# Reading a Protein Interface: A Minibinder on HypC

The surface covered here is a patch of strand and loop on HypC from Vibrionaceae, a small protein that helps to mature hydrogenase enzymes. The patch is mostly greasy, with a phenylalanine, leucine, isoleucine and valine, but two histidines and some accessible backbone give it polar features too. The binder is a 72-residue helical minibinder. All structures and outcomes below are computed, not measured, and whether any of these designs really binds is unknown.

Target sequence: MCLCIPSCVVEVRSGTQTALVETMGVVKEVSTHLIAESISVGEHLLIHVGFAISKIDQEEAQKSLETYQQLMDEIDPEQAWIG

Starting design: SEEDFEAMSFAELRERMLRIMRRLKREAGGSYEEALRLFEEDEEAMRVFRAIMRHLPGHSPEDVFEALFAMA

In the starting model, three parts of the binder meet the target. From helix 1, F10 packs against the target's H33, while R14 hydrogen-bonds to the backbone of H33 and lies against L34 and A36. From the loop before helix 4, L56 touches H33 and H59 touches F51. Helix 4 supplies the rest: D63 against V49, V64 and A67 against F51, E66 on H48 and V49 with a hydrogen bond to H48, L68 on L34, and M71 on L34 and I53.

Each mutant below is built on the best design so far and compared with it.

## 1. E66M

The edit replaces a charged side chain in helix 4 with a greasy one of similar length. E66 hydrogen-bonds to the target's H48 and also packs against H48 and V49.

The mutant underperforms in silico by a wide margin, and E66 stays. The model no longer places the binder with confidence, so M66 has no contacts worth reading. A likely reason is that methionine cannot replace glutamate's charge and hydrogen bond beside a histidine.

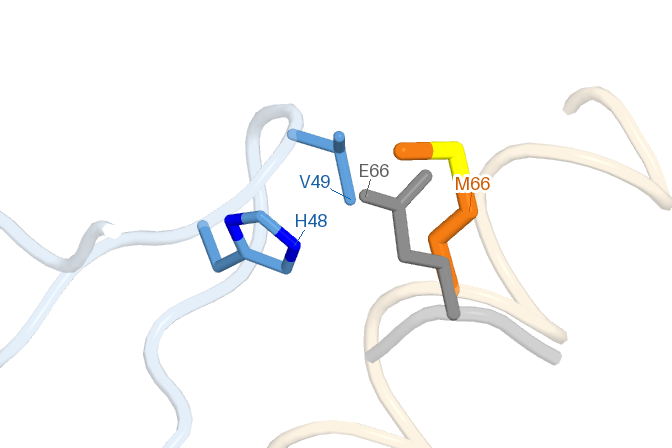
Close-up of E66M near the target's H48 and V49, with the old side chain in gray, the new one in orange and the target's residues in blue. The close-ups each come from a single predicted structure, whose polar contacts are dashed; the description keeps to bonds found in a majority of the models.

## 2. L56F + A70P

L56, in the loop before helix 4, packs against the target's H33. A70, within helix 4, makes only marginal contact with H48 and I53. One edit enlarges a greasy side chain; the other puts a proline into a helix.

This mutant is far inferior by the score, and neither edit is kept. Its predicted placement is unreliable. Proline commonly disturbs helices, which may matter here, but the two edits came together and the result cannot be assigned to either.

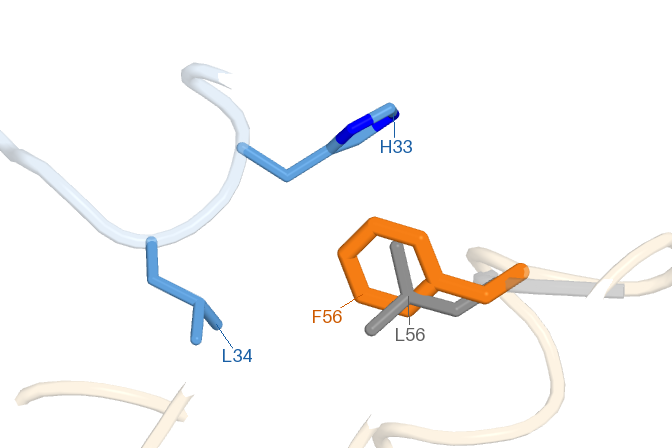
Close-up of L56F, laid onto the earlier design's pose, with the target's H33 and L34.

## 3. A67L

A67 sits in helix 4, its small side chain against the target's F51. The edit makes that side chain larger and greasier.

The best design so far remains far superior by the score, so A67 is retained. No trustworthy placement emerges for L67. The probable problem is size: leucine may be too bulky for the space that alanine fills beside F51.

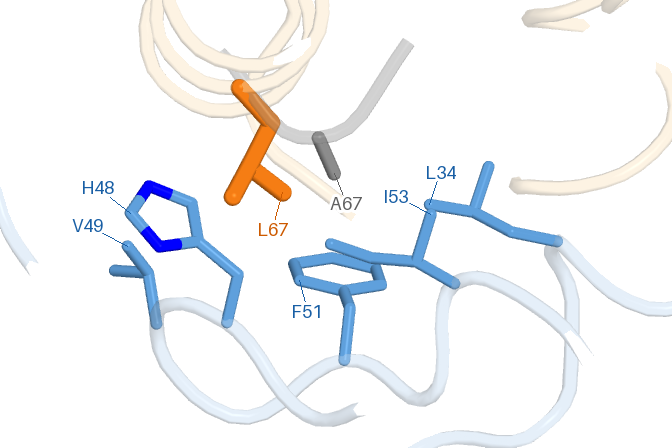
Close-up of A67L with the target's L34, H48, V49, F51 and I53.

## 4. R14N

R14, in helix 1, hydrogen-bonds to the backbone of the target's H33 and packs against L34 and A36. Asparagine is shorter and uncharged, though still able to hydrogen-bond.

The mutant is inferior by the score, by a clear but not extreme margin, and R14 stays. N14 hydrogen-bonds to the backbone of L34 instead, and its packing on L34 and A36 is gone. F10 gains contact with L34, evidently without making up the difference. Asparagine's shorter reach is a plausible reason.

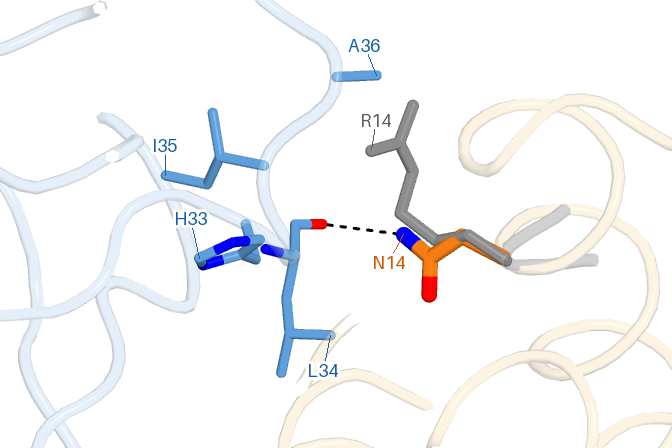
Close-up of R14N with the target's H33, L34, I35 and A36.

## 5. F10L + L56K

Both edits fall on residues that pack against the target's H33. In helix 1, F10 gives up its aromatic ring for a smaller greasy side chain; in the loop, L56 becomes a long, positively charged one.

Together they leave the mutant far behind in silico, and both are dropped. Neither new side chain has a dependable position in the model. The pair removes an aromatic and a greasy contact from the same histidine, which may explain the loss, but the share of each edit is unknown.

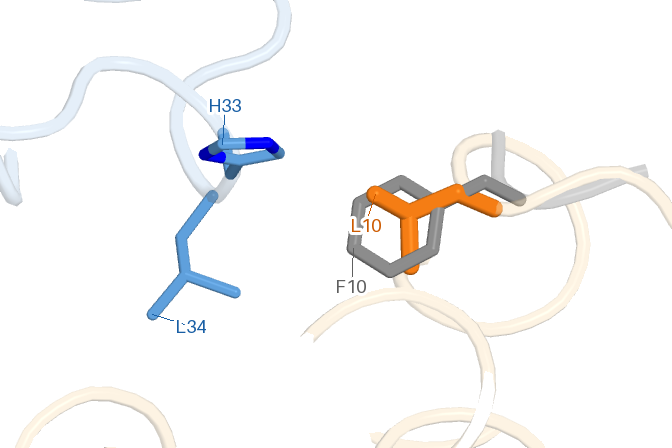
Close-up of F10L, laid onto the earlier design's pose, with the target's H33 and L34.

## 6. R14Q + H59F

R14 again loses its charge, this time to the longer amide side chain of glutamine. In the loop, H59, which touches the target's F51, becomes phenylalanine.

The mutant underperforms in silico, plainly though not drastically, and R14 and H59 both remain. Q14 hydrogen-bonds to the backbone of L34 and packs on L34, but no longer on A36. F59 reaches S31, H33 and F51, and F10 gains L34. More residues are touched in the loop region, yet the score falls; loss of arginine's charge may contribute, though the edits are not separated.

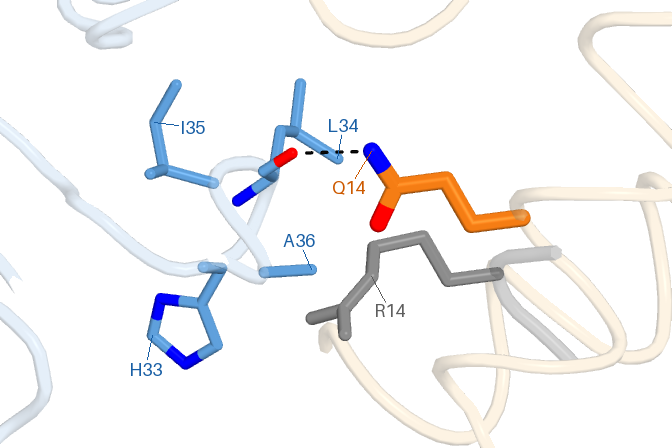
Close-up of R14Q with the target's H33, L34, I35 and A36.

## 7. D63V + M71S

Both edits are in helix 4. D63 packs against the target's V49 and changes from charged to greasy. M71 packs against L34 and I53 and changes from long and greasy to small and polar.

The outcome is a large drop: the mutant is far inferior by the score, and D63 and M71 are kept. The model gives no firm placement. Serine offers little to greasy L34 and I53, a reasonable suspicion for part of the loss, but D63V may be equally involved.

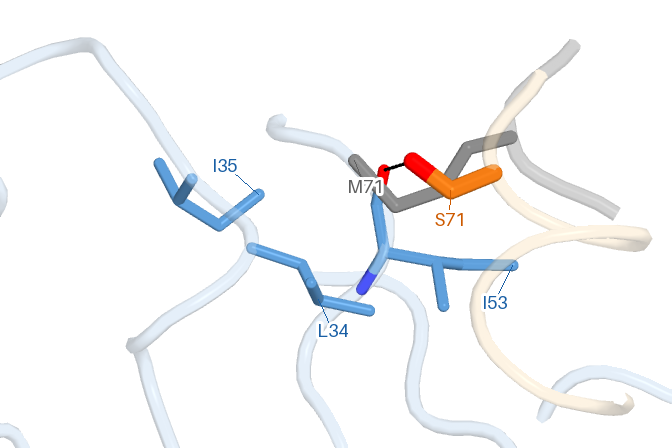
Close-up of M71S with the target's L34, I35 and I53.

## 8. E2P + I52L

Neither position has a steady contact with the target. E2 lies in the loop at the start of the chain and becomes proline; I52, in helix 3, becomes leucine, a greasy residue of the same size.

This mutant outperforms the best design so far in silico, and both edits are carried forward. P2 and L52 still make no steady contact with the target, so the contacts do not explain the gain, nor can it be divided between the two.

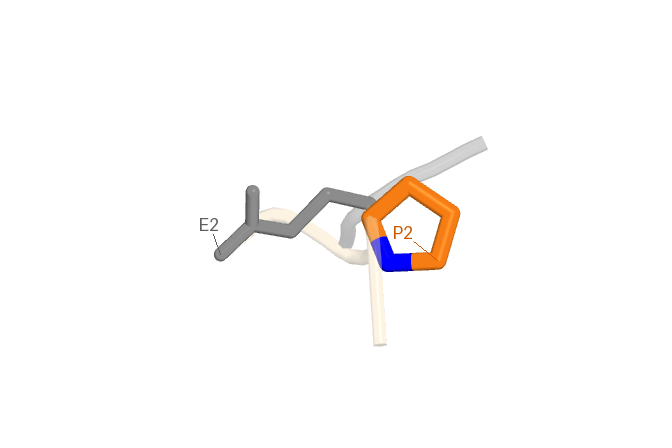
Close-up of E2P, where no target residue is close enough to be drawn.

## 9. R14T + V64M

In helix 1, R14 holds the backbone of the target's H33 and packs on L34 and A36; threonine is short and uncharged. In helix 4, V64 packs against F51, and methionine is longer and more flexible.

By the score the mutant is far inferior, and neither edit is adopted. The predicted complex is too uncertain to yield contacts. Threonine lacks both the length and the charge of arginine, a probable handicap, but V64M changes at the same time.

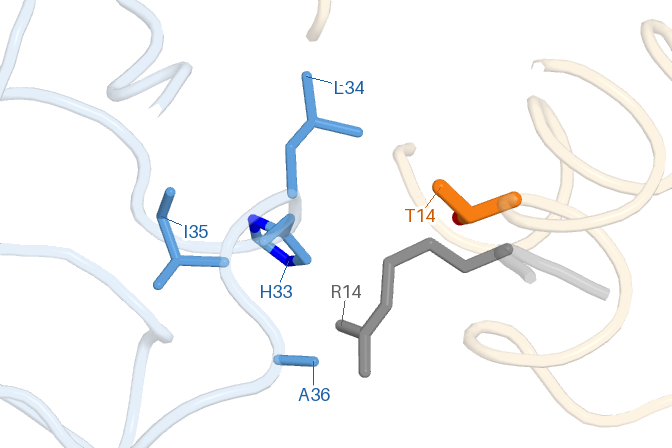
Close-up of R14T with the target's H33, L34, I35 and A36.

## 10. H59W

H59, in the loop, packs on the target's F51. Tryptophan is a much larger aromatic side chain.

The mutant is inferior by the score, by a plain margin, and H59 stays. W59 keeps F51 and adds S31, so the list of contacts alone does not account for the drop. Tryptophan's bulk may be a poor fit here.

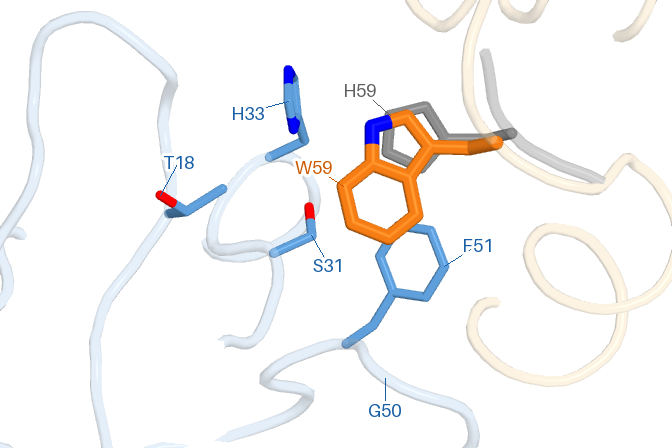
Close-up of H59W with the target's T18, S31, H33, G50 and F51.

## 11. H59Y

The same loop residue, still packed on the target's F51, now becomes tyrosine: an aromatic ring with a hydroxyl group, smaller than tryptophan.

The mutant is superior by the score, and Y59 joins P2 and L52 in the best design so far. Y59 touches S31 and H33 as well as F51. A mid-sized aromatic with some polar character probably suits this mixed greasy and polar spot.

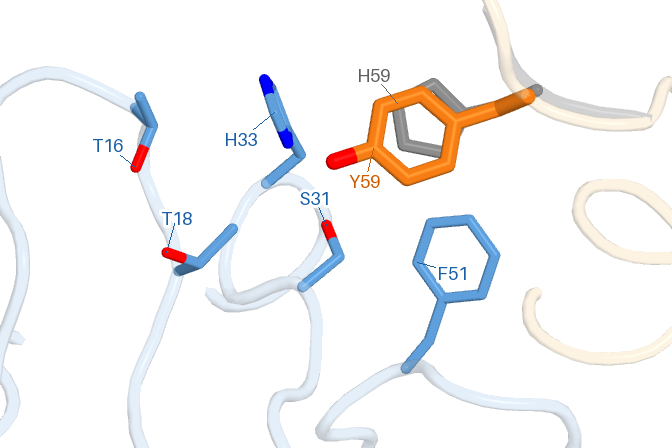
Close-up of H59Y with the target's T16, T18, S31, H33 and F51.

## 12. F10T + A67V

F10 packs on the target's H33 from helix 1, and here becomes small and polar. A67 packs on F51 from helix 4, and here gains a modest amount of greasy bulk.

The mutant falls far short of the best design so far in silico, and both edits are discarded. The binder's placement is not credible enough to interpret. Loss of the aromatic ring and added bulk at position 67 are both possible causes, and nothing here separates them.

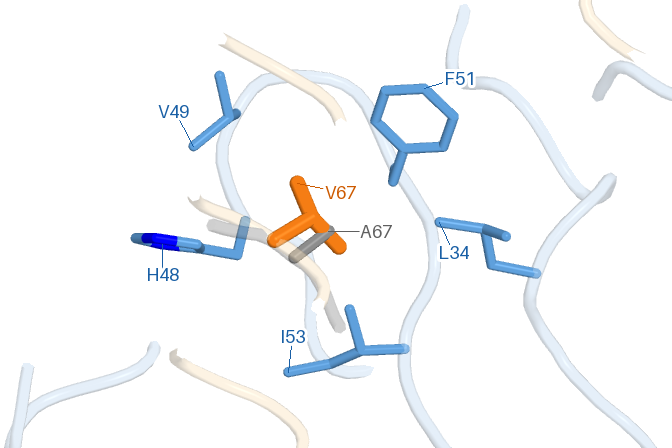
Close-up of A67V with the target's L34, H48, V49, F51 and I53.

## 13. F10N + D63V

F10 becomes a polar amide, giving up the ring that packs on the target's H33. D63, against V49 in helix 4, becomes valine.

Once more the mutant is far inferior by the score, and F10 and D63 remain. The model settles on no reliable arrangement. Asparagine is a weak substitute for a greasy aromatic, but D63V also removes a charge, so the blame stays shared.

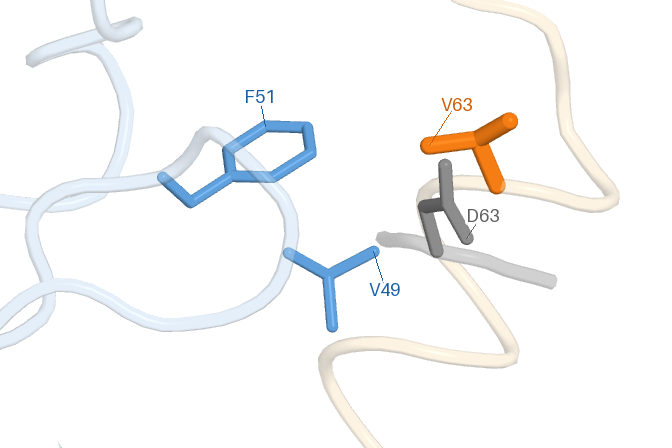
Close-up of D63V with the target's V49 and F51.

## 14. E6D

E6 lies in the loop before helix 1, without steady contact with the target. Aspartate keeps the negative charge on a slightly shorter side chain.

The mutant neither outperforms nor underperforms to any meaningful degree, and E6 is kept. D6 makes no steady contact either. In this model R14 loses a hydrogen bond to the backbone of I35, with no matching change in the ranking. Unchanged charge, away from the target, fits a neutral result.

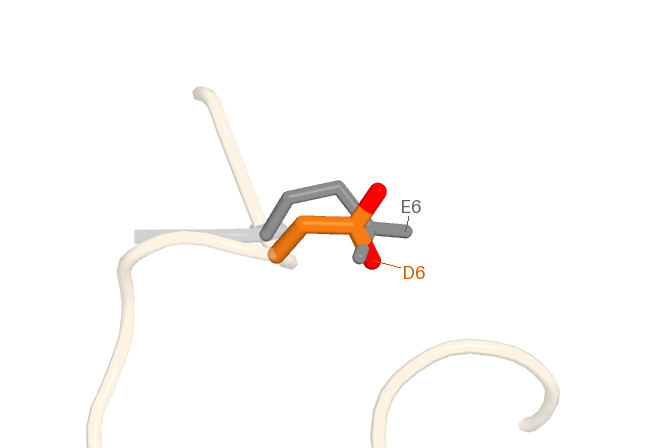
Close-up of E6D, where no target residue is close enough to be drawn.

## 15. E33R

E33, in the binder's helix 2, has no steady contact with the target. The edit reverses its charge.

By the score, the mutant is on a par with the best design so far, which stays unchanged. R33 does not reach the target steadily, so even a reversed charge probably has little to act on.

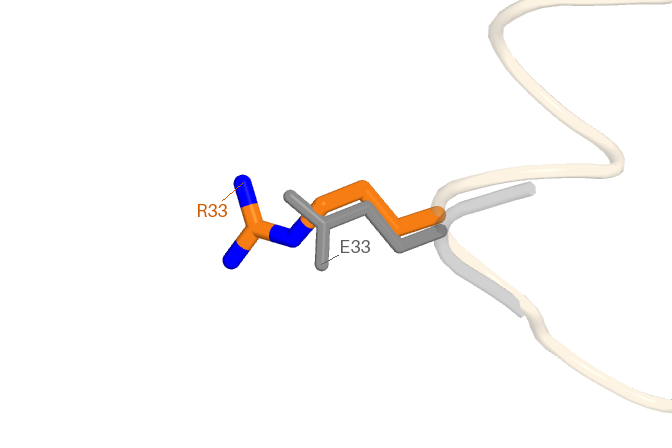
Close-up of E33R, where no target residue is close enough to be drawn.

## 16. V64H

V64 packs on the target's F51 from helix 4. Histidine is larger and more polar.

The mutant greatly underperforms in silico, and V64 stays. H64 has no confidently predicted position. A polar ring is likely a poorer partner for this greasy contact than compact valine.

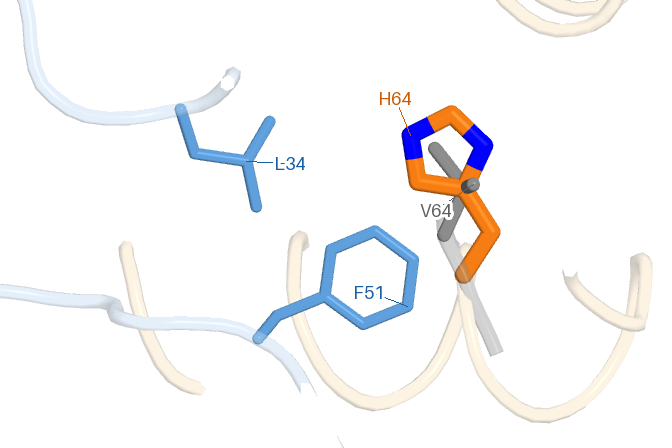
Close-up of V64H with the target's L34 and F51.

## 17. R14E

In the best design so far, R14 hydrogen-bonds to the backbone of the target's H33 and I35 and packs on L34 and A36. Glutamate reverses its charge.

The mutant is far inferior by the score, and R14 is retained. No convincing pose remains. Glutamate is shorter and carries the opposite charge, so it probably cannot take over arginine's role.

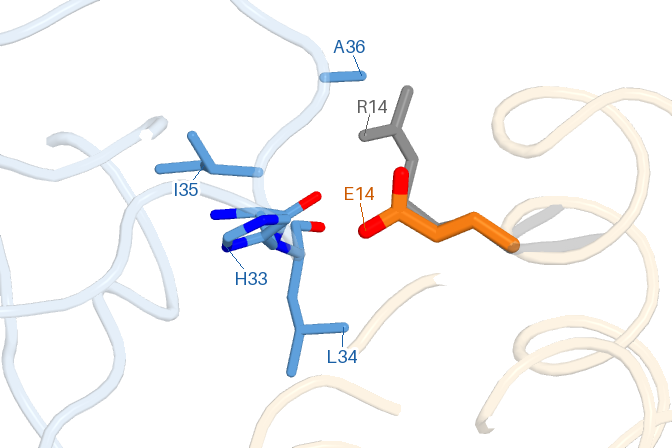
Close-up of R14E, laid onto the earlier design's pose, with the target's H33, L34, I35 and A36.

## The best design overall

The best design carries E2P, I52L and H59Y, and is predicted to be far superior to the starting design. Its modelled interface is confident.

Final design: SPEDFEAMSFAELRERMLRIMRRLKREAGGSYEEALRLFEEDEEAMRVFRALMRHLPGYSPEDVFEALFAMA

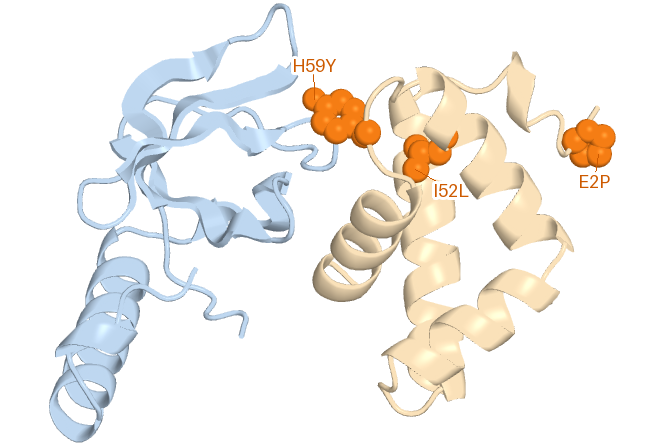
The whole final complex, with the target in pale blue, the binder in pale orange and the side chains that differ from the start as orange spheres.

## What this target wants from a binder

The predictions favor a long, positively charged side chain at position 14, reaching the backbone of the target's H33 and I35 and lying along L34 and A36. All four replacements rank lower, two of them alone and two beside another edit.

At position 59 they favor tyrosine, which touches S31, H33 and F51. Tryptophan alone ranks lower. Phenylalanine reaches the same residues but was seen only with R14Q, so the value of tyrosine's hydroxyl remains open.

Against F51, helix 4 does best with compact greasy residues: V64 and A67. Histidine at 64 and leucine at 67 each fail alone. Beside H48, position 66 needs glutamate's charge and hydrogen bond more than extra grease.

The evidence is softer elsewhere. F10 and L56 near H33, D63 near V49, and M71 near L34 and I53 were only changed in pairs. Every such pair ranks far lower, so keeping an aromatic at 10, greasy residues at 56 and 71, and aspartate at 63 is prudent rather than proven. L68, on L34, was never changed.

Away from the interface, E6D and E33R hardly matter, yet E2P and I52L together help without touching the target. What to avoid, then, is lost charge at 14 or 66, and bulk or polarity against F51 from helix 4.